# Nanobody substitutions against a SpoVG family protein

The target is a bacterial SpoVG family protein.

Target sequence: MDWKVEIKKFYPFMLKMKNAILLGYADVVIDNLIEVRGIKLLKKDNGGVFILPPSVQTKEGTFSEVVKFVNLKLREKVRKTLSEYYKENYGNL

Starting nanobody, numbered sequentially rather than by an antibody scheme: QLQLVESGGGLVQAGGSMRLSCAASRNIADYIMGWHRQAPGKQRELVAKIFRDATNYADSVKGRFTISRDNTKNTVYLQMNSLKVEDTAVYYCAAFDPHAGKEYWGQGTQVTVSS

A model of the two together, with the target as the first chain:
Amino acid sequence: MDWKVEIKKFYPFMLKMKNAILLGYADVVIDNLIEVRGIKLLKKDNGGVFILPPSVQTKEGTFSEVVKFVNLKLREKVRKTLSEYYKENYGNL
Amino acid sequence: QLQLVESGGGLVQAGGSMRLSCAASRNIADYIMGWHRQAPGKQRELVAKIFRDATNYADSVKGRFTISRDNTKNTVYLQMNSLKVEDTAVYYCAAFDPHAGKEYWGQGTQVTVSS
Repeated sequence: MDWKVEIKKFYPFMLKMKNAILLGYADVVIDNLIEVRGIKLLKKDNGGVFILPPSVQTKEGTFSEVVKFVNLKLREKVRKTLSEYYKENYGNL
Repeated sequence: QLQLVESGGGLVQAGGSMRLSCAASRNIADYIMGWHRQAPGKQRELVAKIFRDATNYADSVKGRFTISRDNTKNTVYLQMNSLKVEDTAVYYCAAFDPHAGKEYWGQGTQVTVSS
């Protein structure tokens, strides 16, 4: 199955985290069926790129994920789409 | 135009807690929201900021202060626990639109921590 992943909007936002650098947030539309807002694009300290799903803040001030990419091929498609977009628009990862 | 109004400031004993609120005149989901403070004779400093699900804090308040937002109420909060006399300042709510490069400021609310 080959999904269509479109970036609706990307918000560059750099923040150094414990083991990675947050590069920004993306809102994506998958197959014109579902829009997922706030997917995080991150770079590992060793140079690899990964994504994390959107989260909401709990009453205690911590964050809890509200979306899971249970299909690994779809998750990889989203990751590649965001990584290529970032490289084209903001330079090397 | 985005308008920001702080509330919740006042007098509190050291070791106490206080919650500041910042009401925005429109949706704030796409703004980087933050709290800054300015003590008498000092430069204004960042206390905390939030964008989407990322937060960042000044070292002096980590573990004691929590920034949060409720986009359905267009409101940002600063929960301040274990307050110290050195937290005494005017606290300002700020919003930054990263696409337009514009920043907006509230008028500030006084927080006074007594020993």

Every structure and binding outcome here is a computed prediction, not a measurement.

## Mutant 1: D53→E

What happens when the binder's D53, in CDR2, becomes a longer acid?

Result: It is predicted to bind more weakly than the starting design, which remains the reference. D53 forms a salt bridge with target K40 and hydrogen bonds to target Y25 and the S55 backbone. The mutant has no reliable pose, but since the charge is unchanged, length probably matters.

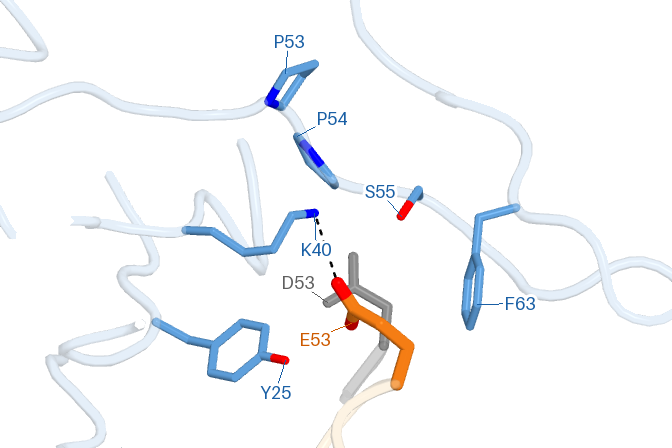
D53→E near target Y25, K40 and S55, with the old side chain gray, the new one orange and target residues blue. Here and below, any dashes link polar atoms that lie close in one sampled model; only those that persist from model to model count as bonds in the text.

## Mutant 2: I32→L and D53→S

How does an isomer at CDR1 position 32 fare alongside a small, neutral residue at 53?

Result: The pair is expected to hurt. In the reference, I32 rests against target F13. The mutant cannot be placed with confidence; S53 could not keep the salt bridge to target K40, though either substitution may be responsible.

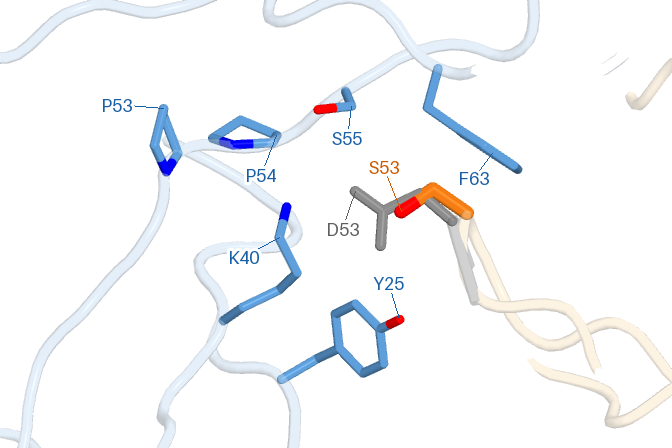
D53→S overlaid on the reference pose, near target Y25, K40 and S55.

## Mutant 3: A29→S and R52→F

What follows from adding a hydroxyl in CDR1 and trading a CDR2 charge for a ring?

Result: This mutant is predicted to bind more tightly and becomes the reference. Where A29 had no stable contact, S29 hydrogen bonds to target R37. F52 gives up the salt bridge to target D27, but keeps the packing against target Y11 and Y25 and extends it to R37 and G38. Binder D30 also gains salt bridges to target K9 and R37. Removing a positive charge near target R37 may favor this arrangement, although neither substitution is isolated.

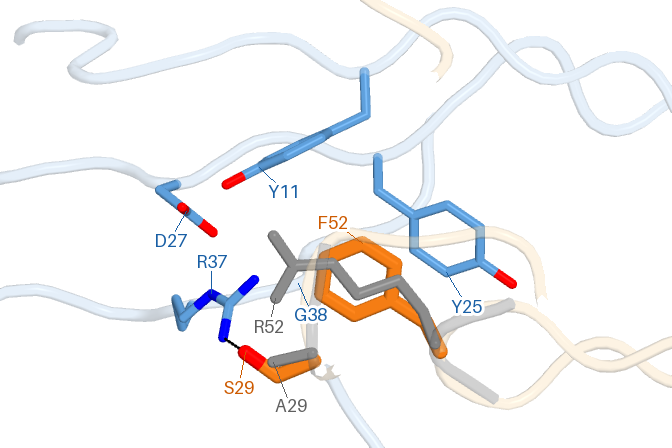
R52→F and A29→S with target Y11, Y25, D27 and R37.

## Mutant 4: F51→L and F52→W

Suppose one CDR2 ring becomes aliphatic while its neighbor grows: what changes?

Result: Binding is predicted to be much weaker. F51 normally lies against target Y11, F13 and Y25, with F52 beside it. No dependable pose emerges, so lost aromatic packing at 51 and crowding at 52 are only possibilities.

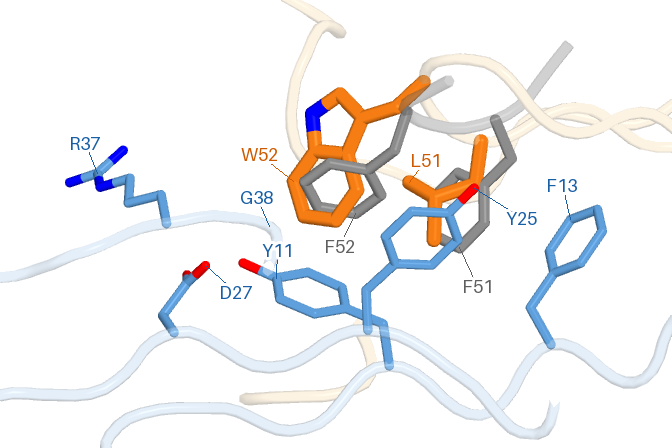
F51→L and F52→W among target Y11, F13, Y25 and R37.

## Mutant 5: S29→D and D53→Y

Does the binder gain or lose with an acid at 29 and a ring at 53?

Result: It is predicted to bind far worse. The reference has S29 bonded to target R37 and D53 paired with target K40. The new contacts are uncertain, but Y53 lacks the charge for that pairing.

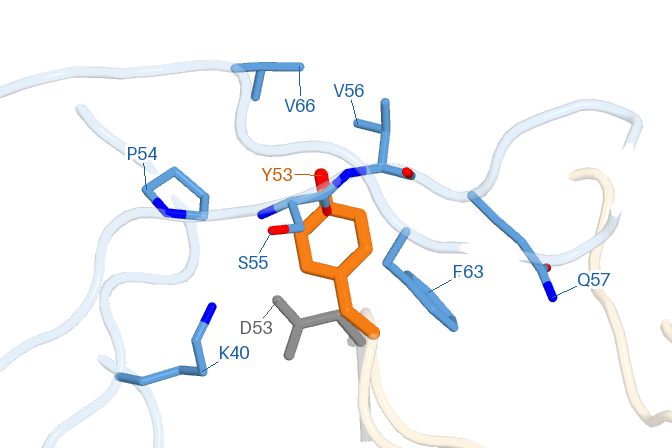
D53→Y superimposed on the reference pose, beside target K40, S55 and F63.

## Mutant 6: I32→M and F52→M

How do flexible methionines compare with a branched side chain and a ring?

Result: They are expected to hurt greatly. I32 contacts target F13, while F52 covers target Y11, Y25, R37 and G38. Flexible chains may fit these surfaces less snugly, though there is no trustworthy pose to check.

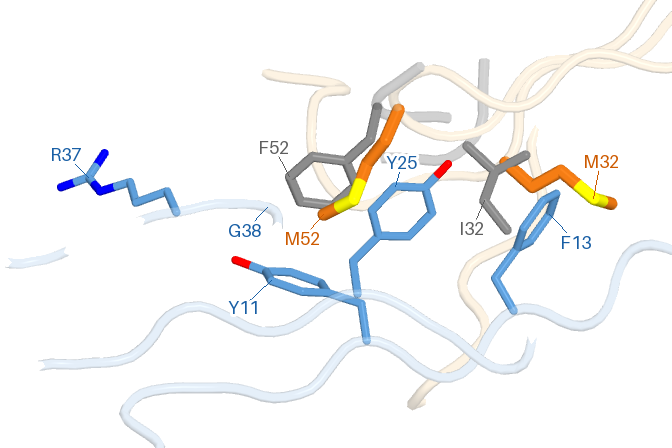
I32→M and F52→M with target Y11, F13, Y25 and R37.

## Mutant 7: I32→V and F51→Y

What is the effect of trimming I32 and adding a hydroxyl to F51?

Result: The mutant is predicted to bind much more weakly. Both original residues touch target F13, and the new geometry is unresolved. V32 might leave a gap, or the Y51 hydroxyl might lack room among the target's rings.

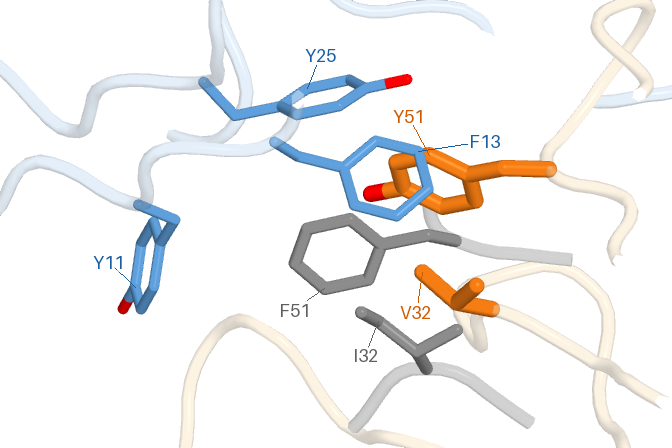
I32→V and F51→Y beside target Y11, F13 and Y25.

## Mutant 8: D30→K and A54→V

What about reversing a CDR1 charge while enlarging a small CDR2 residue?

Result: Far worse binding is predicted. D30 pairs with target K9 and R37, which would plausibly repel K30. The A54 backbone hydrogen bonds to target Y25, and branching could disturb that. Without a settled pose, neither explanation is established.

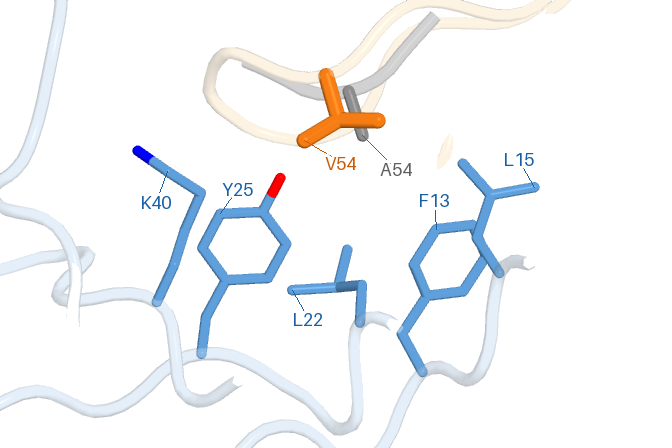
A54→V near target F13, L15 and Y25.

## Mutant 9: K49→F and D53→I

How does CDR2 respond when charged residues turn hydrophobic?

Result: This combination is expected to hurt badly. K49 has no persistent target contact in the reference, whereas the D53 side chain makes polar bonds that I53 cannot. Their loss is a plausible cause, although the mutant's placement is uncertain.

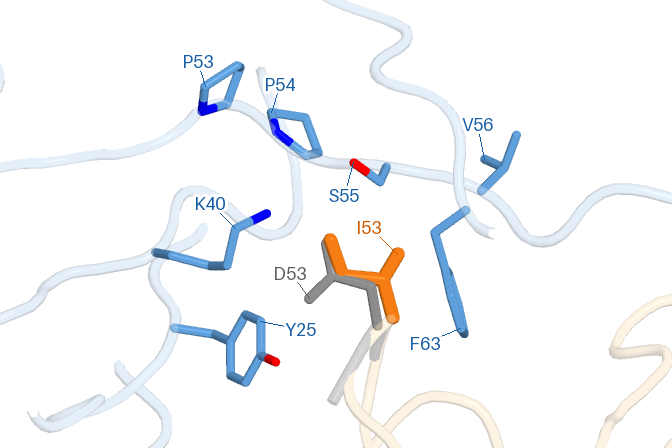
D53→I laid over the reference pose, with target Y25, K40 and S55.

## Mutant 10: D53→F and A54→F

What do adjacent rings at binder positions 53 and 54 do?

Result: The nanobody is predicted to bind far more weakly, with no clear docking position. F53 cannot form a salt bridge with target K40, and the added bulk may shift the loop away from target Y25.

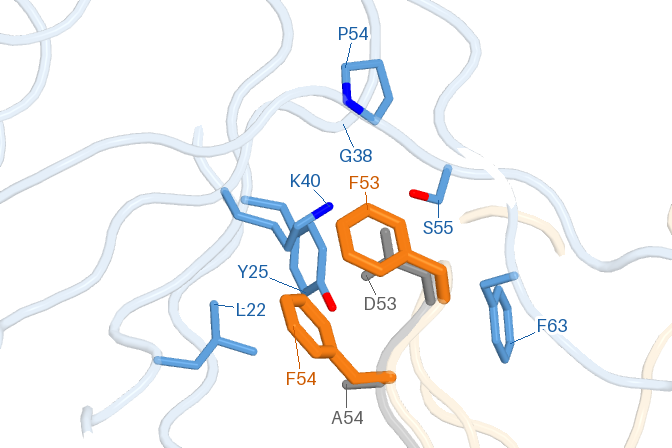
D53→F and A54→F on the reference pose, near target Y25, K40 and F63.

## Mutant 11: N56→D and H99→N

Does an acid in CDR2 plus an amide in CDR3 help or hurt?

Result: The pair is expected to help, and both join the reference. H99 lay against target K9 and Y11; N99 instead hydrogen bonds to the backbone of target F10. D56 only grazes target L15, where N56 had no lasting contact. An amide suits an exposed strand backbone, but the credit cannot be divided.

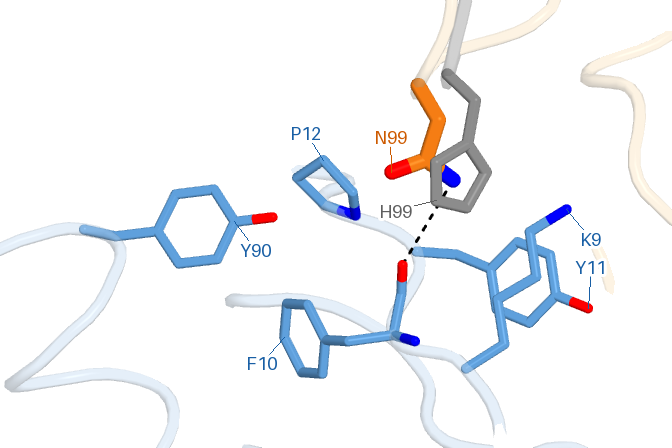
H99→N beside target K9, F10 and Y11.

## Mutant 12: A54→D and P98→L

What if the binder gains a charge at 54 and loses its CDR3 proline?

Result: It is predicted to bind much worse. In the reference, A54 touches target F13 and P98 meets target P12. The mutant's contacts are unknown; a charge beside a nonpolar ring or a looser CDR3 could each be costly.

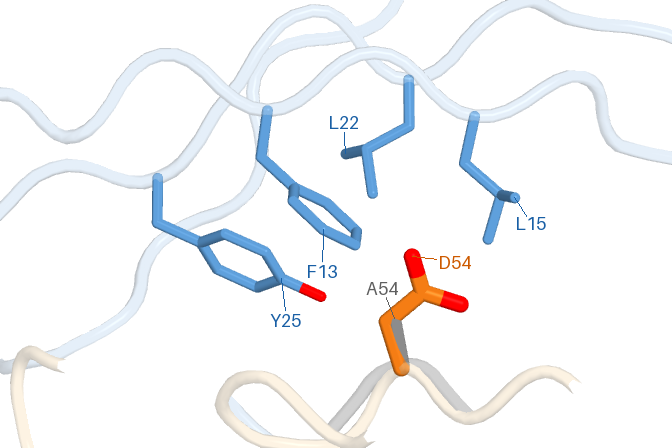
A54→D overlaid on the reference pose, near target F13, L15 and Y25.

## Mutant 13: F51→M and N99→F

How does the binder fare with a ring removed at 51 and another added at 99?

Result: Much weaker binding is expected, and no convincing pose is found. M51 may match target Y11, F13 and Y25 less well than a flat ring, while the F99 side chain cannot hydrogen bond to target F10.

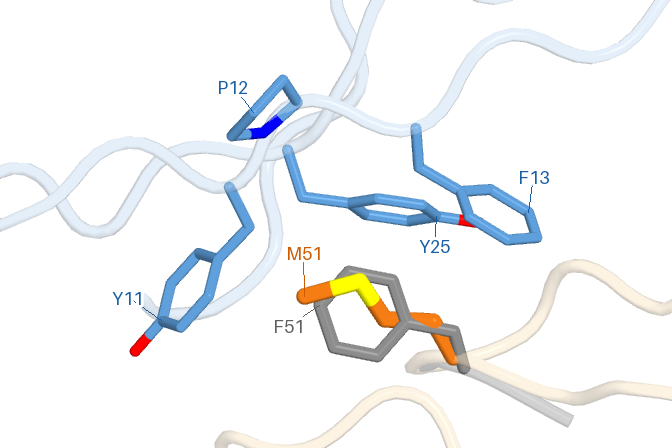
F51→M among target Y11, F13 and Y25.

## Mutant 14: S29→W and D53→Y

What happens when large aromatics replace these small polar residues?

Result: They are expected to hurt severely. The bonds from S29 to target R37 and from D53 to target K40 are both at stake, but the modeled complex is too uncertain to show what replaces them.

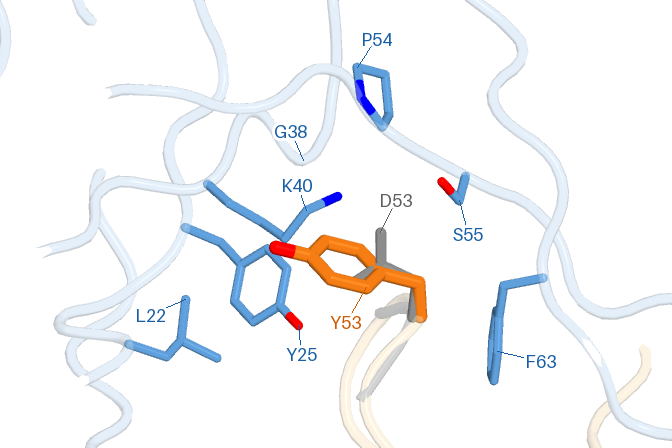
D53→Y placed on the reference pose, with target Y25, K40 and S55.

## Mutant 15: F52→R and N99→H

What comes of restoring the starting residues at 52 and 99?

Result: The mutant is predicted to bind worse, so the reference stands. R52 regains the salt bridge to target D27 but stops packing against target R37 and G38. The links from S29 to target R37 and from D30 to target K9 also disappear. Because H99 keeps the bond to target F10, position 52 seems the likelier cause, though it is not tested alone.

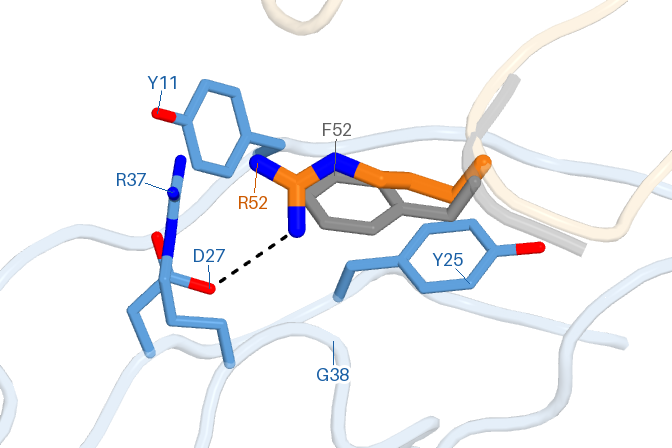
F52→R with target Y11, Y25, D27 and R37.

## Mutant 16: S29→D

How does an acid at binder position 29 behave on its own?

Result: This mutant is predicted to bind better and becomes the reference. S29 hydrogen bonded to target R37, and D29 does so through its backbone. A negative charge near that arginine may be favorable, even without a modeled salt bridge. This points to D53→Y as the problem in mutant 5.

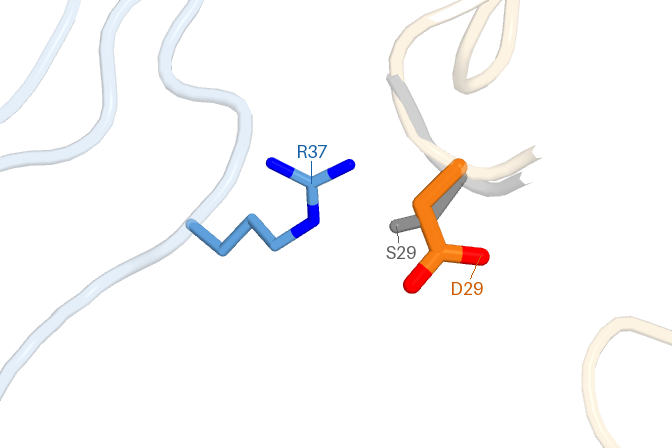
S29→D beside target R37.

## Mutant 17: F96→L

What does a smaller hydrophobic residue at CDR3 position 96 do?

Result: Tighter binding is predicted, and L96 is kept. Neither F96 nor L96 makes a consistent contact with the target, so contacts do not explain the gain.

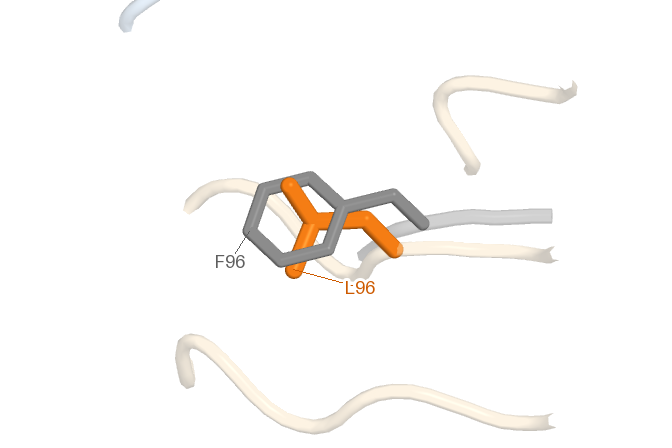
F96→L, with no target residue close enough to draw.

## The final design and the target's preferences

Mutant 17 is the best overall, predicted to bind far more tightly than the start and with a confidently modeled interface. It carries A29→D, R52→F, N56→D, F96→L and H99→N.

Final sequence: QLQLVESGGGLVQAGGSMRLSCAASRNIDDYIMGWHRQAPGKQRELVAKIFFDATDYADSVKGRFTISRDNTKNTVYLQMNSLKVEDTAVYYCAALDPNAGKEYWGQGTQVTVSS

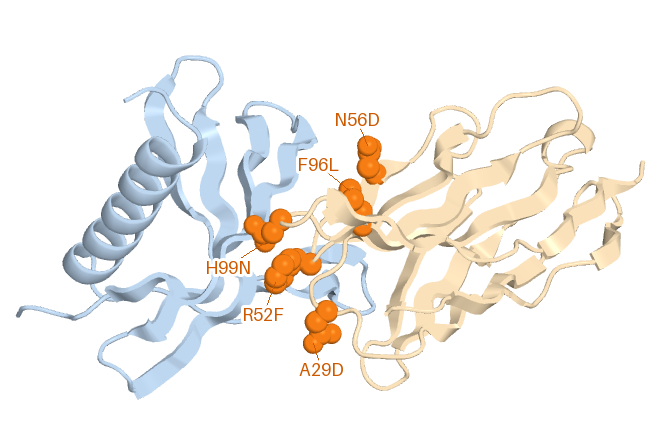
The final complex, with the target pale blue, the binder pale orange and side chains that differ from the start as orange spheres.

The predictions favor a hydrophobic center, with binder I32, F51 and F52 covering the target's aromatic patch of Y11, F13 and Y25. Around it they favor short acids: D29 near target R37, D30 against target K9 and R37, and D53 against target K40. In CDR3, P98 packs against target Y11 and P12, while polar N99 reaches the target's F10 backbone.

They disfavor replacing D53, even with another acid. Mutants that alter I32 or F51, replace F52, enlarge A54 or reverse the charge of D30 are also predicted to bind worse, although each of those warnings rests on paired substitutions.